# Side-chain replacements in a minibinder against an AraC effector-binding domain-containing protein

The target was an AraC effector-binding domain-containing protein from Donghicola.

Target sequence: MSDVTITEKPAMTLVGMHHRGPYPEMGGVYQKVAGIISEQGLWPQIQGAIGAAWDNPDLVAAADLRSFAGFHVADDFDAPEGLDLLHLQGGEHAELLHIGPYEGLRSVYGYLMGDWFPKSGRQHADAPTYEVYLNDPTTTAPADLKTLICAPLAA

Starting minibinder: SDLFKLKQRLFFLVEFIHYYAEQPDKSELAKLLEIHFEEIKKATKKLGLEKEGEEFFKKIRELLKKNEAEKAIKVVRDFFNKVEEKLN

A model of the two together, with the target as the first chain:
Amino acid sequence: MSDVTITEKPAMTLVGMHHRGPYPEMGGVYQKVAGIISEQGLWPQIQGAIGAAWDNPDLVAAADLRSFAGFHVADDFDAPEGLDLLHLQGGEHAELLHIGPYEGLRSVYGYLMGDWFPKSGRQHADAPTYEVYLNDPTTTAPADLKTLICAPLAA
Amino acid sequence: SDLFKLKQRLFFLVEFIHYYAEQPDKSELAKLLEIHFEEIKKATKKLGLEKEGEEFFKKIRELLKKNEAEKAIKVVRDFFNKVEEKLN
Repeated sequence: MSDVTITEKPAMTLVGMHHRGPYPEMGGVYQKVAGIISEQGLWPQIQGAIGAAWDNPDLVAAADLRSFAGFHVADDFDAPEGLDLLHLQGGEHAELLHIGPYEGLRSVYGYLMGDWFPKSGRQHADAPTYEVYLNDPTTTAPADLKTLICAPLAA
Repeated sequence: SDLFKLKQRLFFLVEFIHYYAEQPDKSELAKLLEIHFEEIKKATKKLGLEKEGEEFFKKIRELLKKNEAEKAIKVVRDFFNKVEEKLN
């Protein structure tokens, strides 16, 4: 497991879709977003894939889980019909790199939220924790997947 | 809001319980659990839930000493739902 790093990050704008439902459905949500981006010829404006989630699946019923399947774009990006914008705040973030299958993310969140945060003296901001997907799951073996977990810190 | 902070701390406590269950050496984890409880207590006190909070902490301590993580998570979920119903 990588060390947690505190990093100053810029504010970011995502284009994508809000999702209400089980988190395993996010692959399908990303496919819908990607379809619209392809139809509109927008891939040159995409800087990366970022997913955000608000709810813990042990505390919130699967049908009510809130997430956003997003792609990072310039702040002045005009979202096409059918897509939403989500603004992610800038500032200090706790970052942790996970290398491996997405199933391993539970242990990463357990460490970050359960062990690191209470020891850090830092507080999570009133904003979602998000994941930066650094390589493509459709062309990358699960053991080689790279996911950067980013938790915004309260000032 | 104090309700938002309480829900966030309950989220963190669930993640701690998963972490606890995975650790073969639990010798330092009781101290870490109490750090989570102090953060939750700040919110339950402001929300007028101090008695309910203390009963909740006692249940979680007992279940984790017995290594019953799944039951502890259910207790957190039940508390989370009661807080949602009363304060929302």

All structures and binding effects described here were predicted by computation rather than measured in a laboratory.

## L3Y, F4K, F12N and Y19A

The variant carrying L3Y, F4K, F12N and Y19A ranked worse than the starting design. In binder helix 1, Tyr19 had packed against target Gly110, Tyr111 and Asp115, and alanine lost all of this. Asn12 kept target Met113 but gave up Phe117 and His124. These losses probably outweighed a new salt bridge from Lys4 to target Asp126; position 3 made no lasting contact.

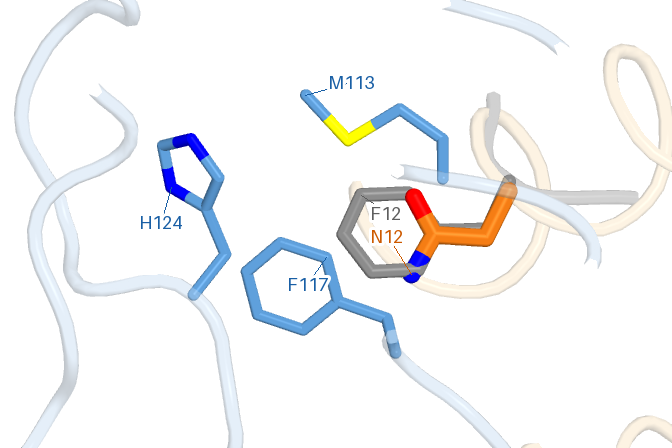
F12N, with the old side chain in gray, the new in orange, and target Met113, Phe117 and His124 in blue. Here and below, any dashes link polar atoms that lie close in one sampled model; the discussion ignores those that don't recur across predictions.

## F11Y, F16Y, E22W and I35V

Together, F11Y, F16Y, E22W and I35V gave a far poorer predicted binder than the start. Trp22 lost the glutamate's hydrogen bond to target Ser107, Tyr11 no longer packed against target Asp55, and the unchanged Tyr19 lost its hydrogen bond to target Asp115. Binder positions 16 and 35 kept their partners.

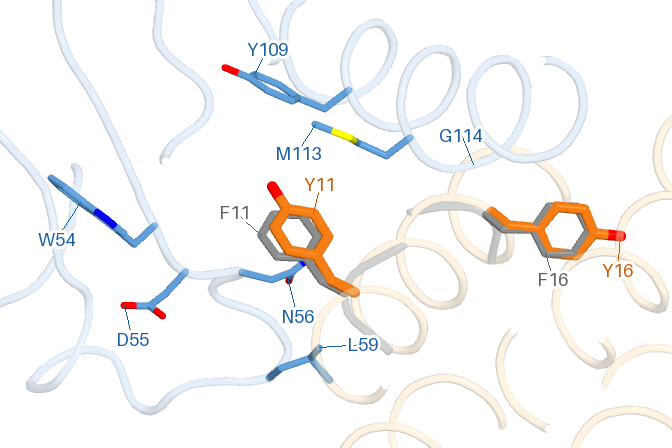
F11Y and F16Y near target Asp55, Asn56, Met113 and Gly114.

## K5R, F12N, V76T and R77K

The predicted effect of K5R, F12N, V76T and R77K was positive, and this variant became the current lead. Where Lys5 had made no lasting contact, Arg5 hydrogen-bonded to target Gln123 and the His124 backbone. Its guanidinium group, with several donors, may have offset the reduced packing of Asn12, although no replacement was tested alone. In helix 4, Lys77 kept target Leu59 but lost a hydrogen bond to the Asp58 backbone, while position 76 remained peripheral.

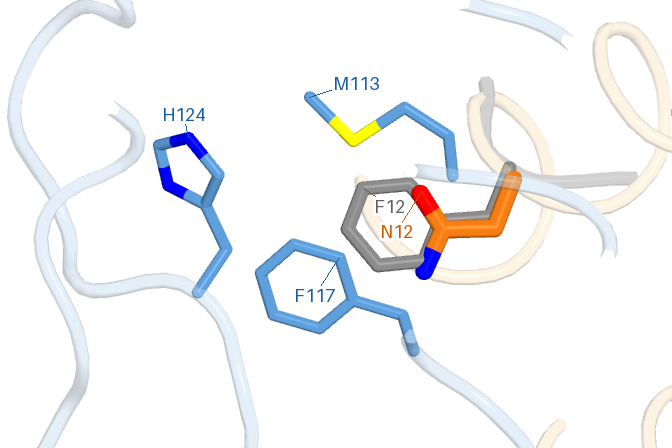
F12N beside target Met113, Phe117 and His124.

## N12R, F16L, Y19Q and L32V

With N12R, F16L, Y19Q and L32V, the design ranked far worse than the current lead. The replaced residues had covered much of the target's helical surface from Gly110 to Lys119. No reliable binding arrangement emerged, so the cause could not be traced.

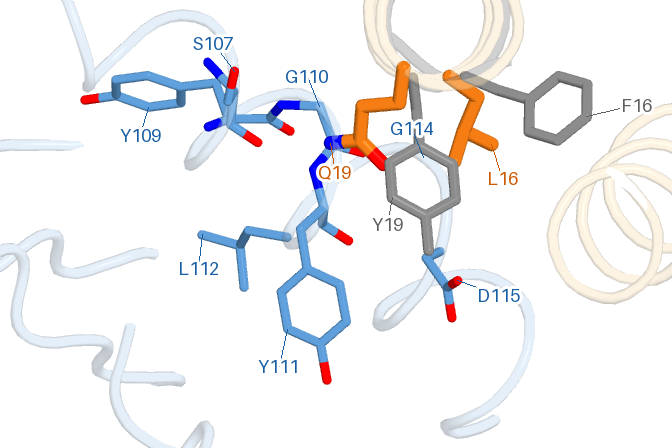
Y19Q and F16L laid onto the earlier pose, near target Gly110, Tyr111, Gly114 and Asp115.

## L10Y, F11Y, F16Y and L32I

The set L10Y, F11Y, F16Y and L32I was predicted to destabilize the complex greatly. The new tyrosines kept their predecessors' partners, but Ile32 in helix 2 lost target Pro118. Hydrogen bonds from binder Arg9 to target Gln123 and from binder Tyr19 to target Asp115 also disappeared, suggesting that changes in shape had disturbed nearby polar pairs.

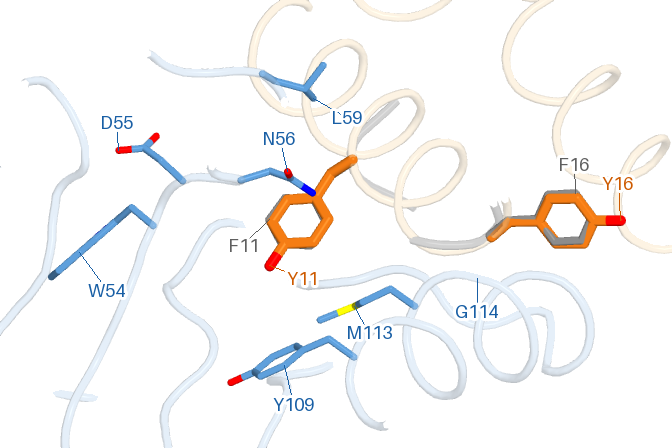
F11Y and F16Y with target Asn56, Leu59, Met113 and Gly114.

## E22S, L32V, I35M and N81W

Combining E22S, L32V, I35M and N81W produced a poorer predicted binder. The shorter Ser22 no longer reached target Ser107, Val32 only grazed the target, and binder Arg5 and Tyr19 lost hydrogen bonds. New contacts from Met35 to target Lys119, and from Trp81 to target Val60 and the Leu59 backbone, apparently did not compensate.

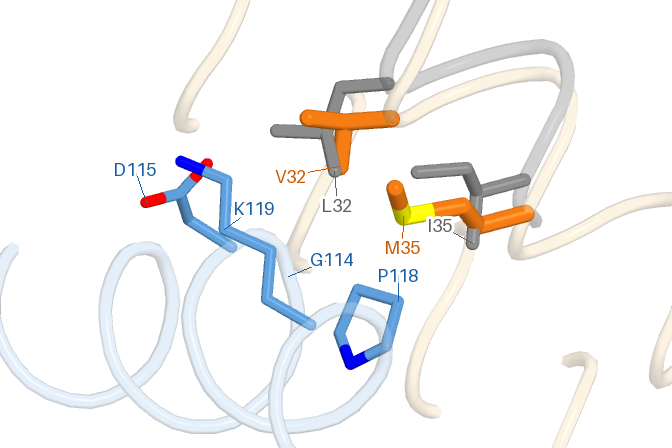
L32V and I35M facing target Asp115, Pro118 and Lys119.

## F4Y, E15Y, F16H and Y19N

The replacements F4Y, E15Y, F16H and Y19N had a strongly negative predicted effect. Binder Glu15 had formed a hydrogen bond with target Asn56 and a salt bridge with Arg106, whereas neutral tyrosine offered only packing. Asn19 held target Gly110 but lost Tyr111 and Asp115, and His16 scarcely met target Gly114. These losses plausibly exceeded the value of Tyr4's new hydrogen bonds to target His124 and Ala125.

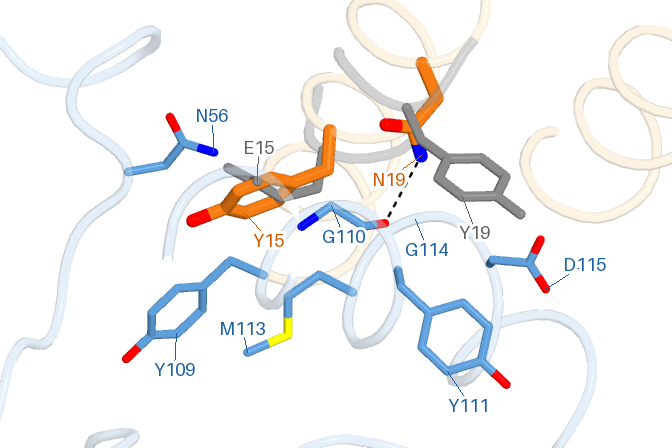
E15Y and Y19N among target Asn56, Tyr109, Gly110 and Asp115.

## E15I, F16Y, I35F and H36L

The variant with E15I, F16Y, I35F and H36L ranked far worse and could not be placed confidently on the target. Hydrocarbon side chains could not have reproduced the hydrogen bonds from Glu15 to target Asn56 or from His36 to the target's Gly114 backbone, which offered a possible explanation.

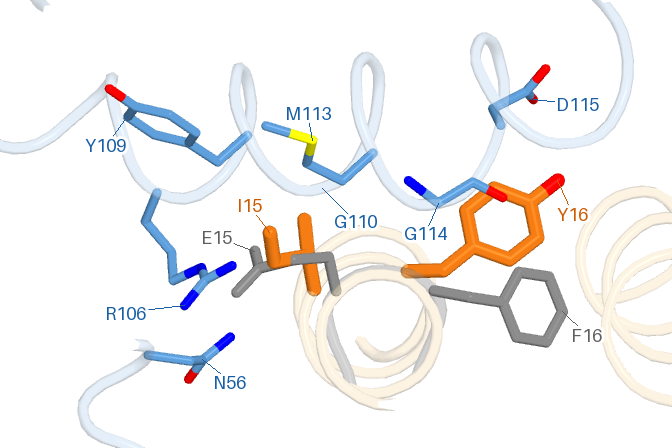
E15I and F16Y superposed on the earlier pose, near target Asn56, Arg106 and Gly114.

## F4Y, V14S, Y19W and L32M

Introducing F4Y, V14S, Y19W and L32M gave a much poorer predicted binder. Trp19 preserved the tyrosine's packing but not its hydrogen bond to target Asp115, hinting that this carboxylate needed a polar partner. Ser14 lost target Asp58, Met32 lost target Pro118, and although Tyr4 gained hydrogen bonds to the target backbone, neighboring Arg5 lost its own.

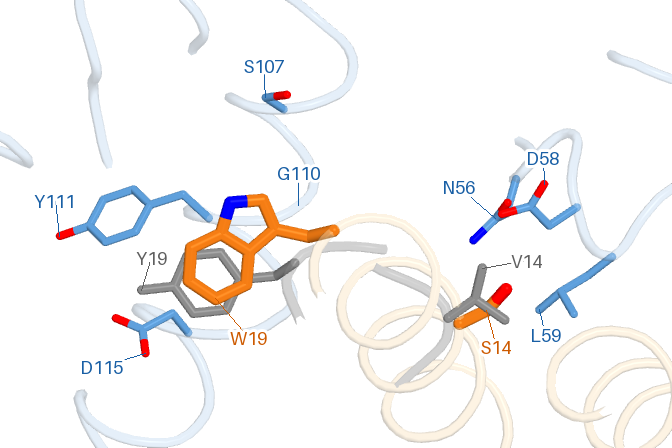
Y19W and V14S beside target Asp58, Leu59, Tyr111 and Asp115.

## F4N, E15Y, T76Y and K77V

F4N, E15Y, T76Y and K77V were predicted to destabilize the complex severely. They removed the binder's Glu15 carboxylate and the side chains that had rested on target Ala125, Asp126 and Leu59. The modelled complex was too uncertain to show which loss mattered.

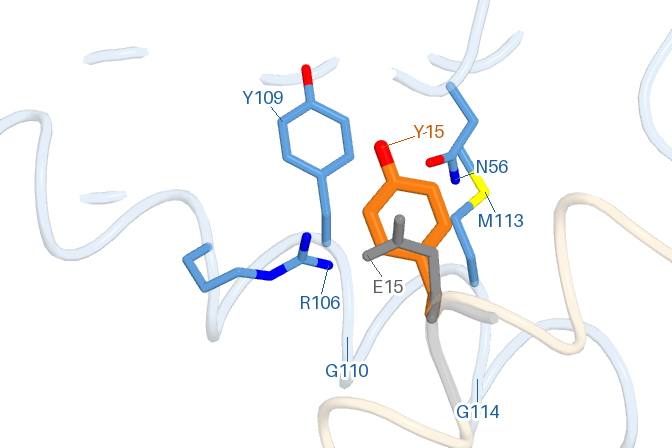
E15Y laid onto the earlier pose, with target Asn56, Arg106 and Met113.

## F4K, N12W, E22Y and L32F

After F4K, N12W, E22Y and L32F, the design ranked far worse. Large rings replaced smaller side chains facing target Met113, Ser107 and Pro118. Crowding was conceivable, but no dependable geometry was available to support that idea.

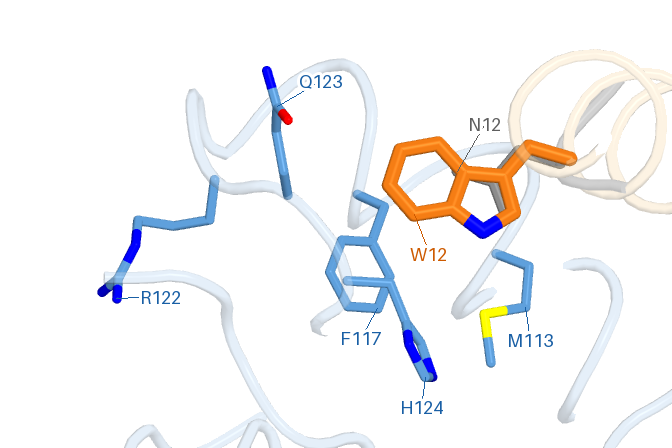
N12W near target Met113, Phe117 and His124.

## Q8K, L10W, F11L and K77H

The predicted effect of Q8K, L10W, F11L and K77H was strongly negative. In the current lead, Gln8 lay against target His124 and Phe11 against target Asn56 and Met113. The variant's placement was unresolved, leaving no new contacts to explain the decline.

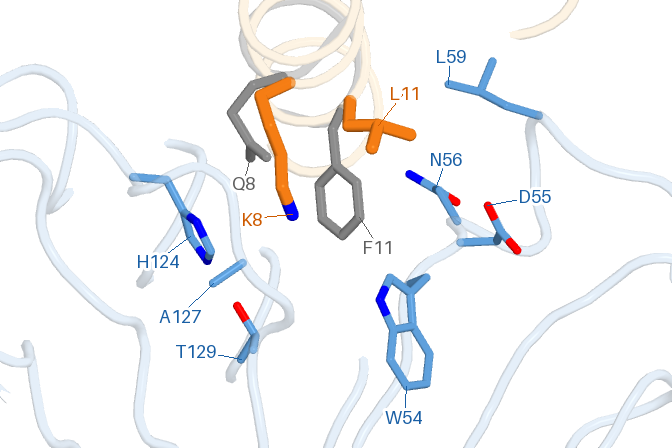
F11L and Q8K with target Asp55, Asn56, Leu59 and His124.

## F11L, I73Y, K77I and N81V

The combination F11L, I73Y, K77I and N81V was a far poorer predicted binder, again without a trustworthy orientation. It removed the binder's Phe11 ring and reshaped the face of helix 4 that met target Asp58 and Leu59. Either change might have spoiled the fit to that loop.

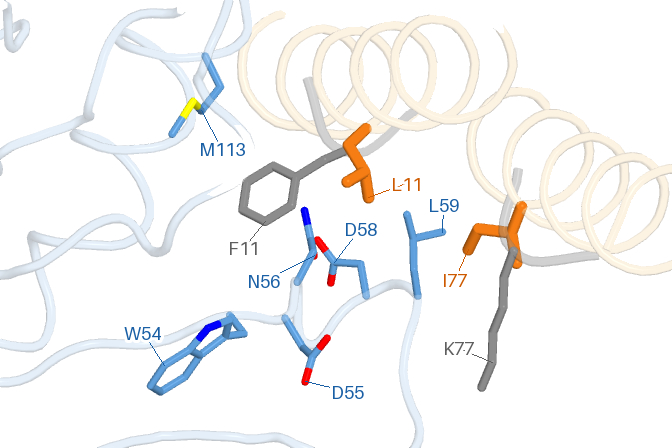
F11L and K77I around target Asn56, Asp58 and Leu59.

## R5I, F11Y, E15H and F80Y

A variant bearing R5I, F11Y, E15H and F80Y ranked much worse. Ile5 could not supply arginine's hydrogen bonds to target Gln123 and His124. His15 kept its packing but lost the polar links to target Asn56 and Arg106. Tyr11 added target Asp55, while Tyr80 lost target Val60. The missing polar interactions seemed the likeliest cause.

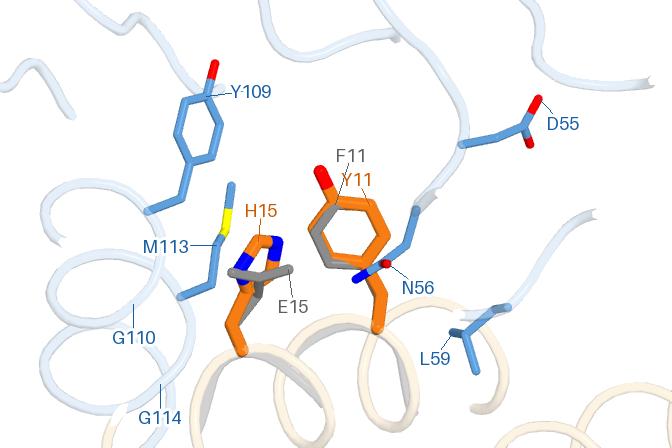
E15H and F11Y beside target Asp55, Asn56, Tyr109 and Met113.

## R5K, R9K, L10N and N12L

R5K, R9K, L10N and N12L had a large negative predicted effect. The lysines conserved charge but perhaps could not match the arginines' hydrogen bonding to target Gln123. With no credible model of the complex, this remained conjecture.

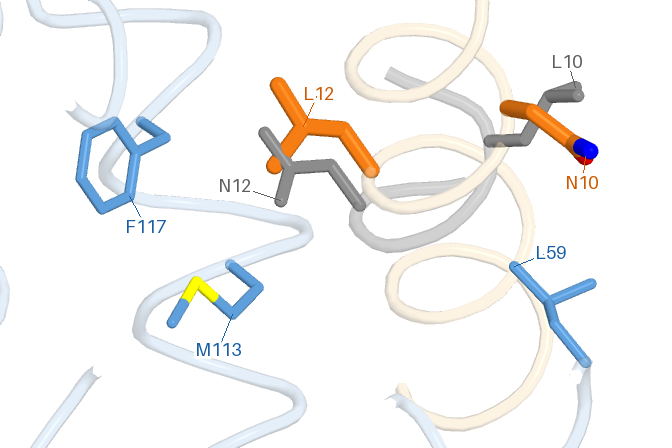
N12L and L10N near target Leu59, Met113 and Phe117.

## F16G, H18K, L32V and F80Y

Together, F16G, H18K, L32V and F80Y gave a better predicted binder, which became the current lead. Lys18 formed a salt bridge with target Asp58, where histidine had made a hydrogen bond. Gly16 and Val32 only brushed the target, and Tyr80 retained the packing against target Leu59 and Val60.

Unchanged binder residues also traded roles: Tyr20 took over the hydrogen bond to target Asp115 from Tyr19, and Glu22 took over the salt bridge to target Arg106 from Glu15. Smaller side chains at 16 and 32 may have made room for Tyr20, but the individual contributions could not be separated.

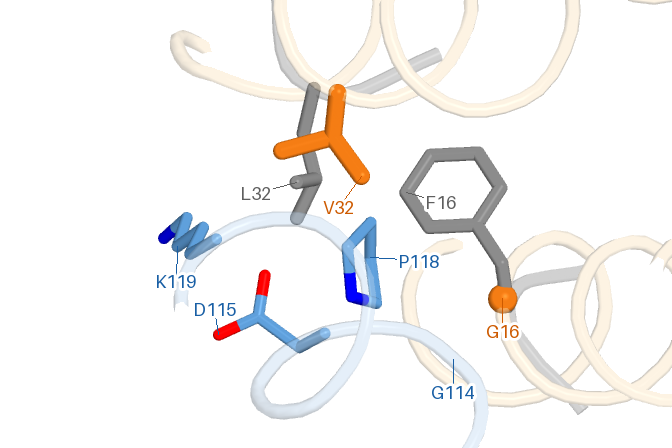
L32V and F16G facing target Gly114, Asp115, Pro118 and Lys119.

## S1H, F4N, V14R and Y80Q

Relative to the new lead, S1H, F4N, V14R and Y80Q were predicted to destabilize the complex greatly. Asn4 lost target Ala125 and Asp126, Arg14 lost target Asp58 and Leu59, and Gln80 barely reached the latter; position 1 stayed out of contact. The binder shifted and its Arg5 hydrogen bonds vanished, probably because polar side chains had replaced the packing groups that held it in register.

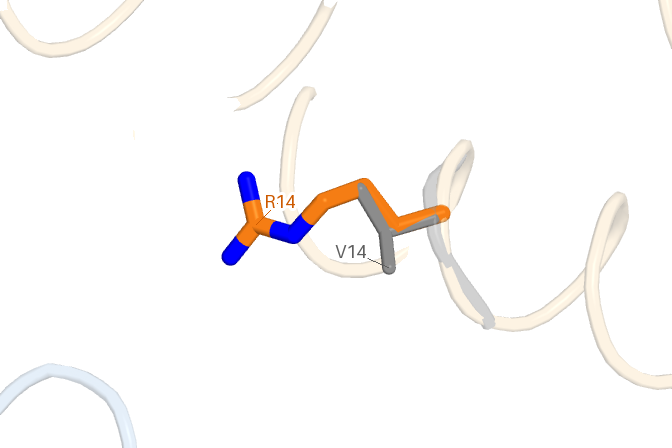
V14R, with the old binder laid onto the new pose and no target residue close enough to be drawn.

## What the target wants from a binder

The best design overall carried K5R, F12N, V76T and R77K, followed by F16G, H18K, L32V and F80Y.

Final sequence: SDLFRLKQRLFNLVEGIKYYAEQPDKSELAKVLEIHFEEIKKATKKLGLEKEGEEFFKKIRELLKKNEAEKAIKVTKDFYNKVEEKLN

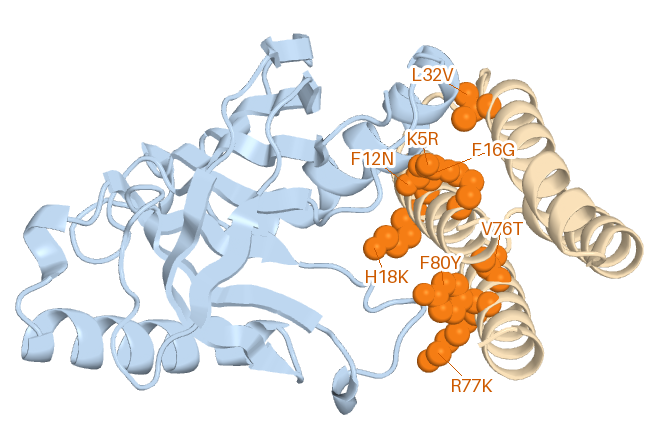
The final complex, with the target in pale blue, the binder in pale orange, and side chains that differ from the start as orange spheres.

The predictions favored an interface carried mainly by binder helix 1. Phe4, Gln8 and the hydrogen-bond donors Arg5 and Arg9 engaged the target's Gln123–Asp126 loop. Nonpolar Phe11 and Val14 covered the target's Asp55–Val60 loop, helped by Ile73, Lys77 and an aromatic ring at 80. Along the target's helical surface, binder Tyr19 and Ile35 supplied packing, and His36 bonded to the backbone.

Polar target groups were best met by complementary binder side chains: Asn56 by Glu15, Asp58 by Lys18, Arg106 by a glutamate, and Asp115 by a tyrosine hydroxyl. Small residues were tolerated at binder positions 12, 16 and 32. The predictions argued against adding bulk at 16 or replacing Phe4, Phe11, Val14, Glu15, Tyr19 or Glu22. Every variant that did so ranked worse, although each also carried other replacements.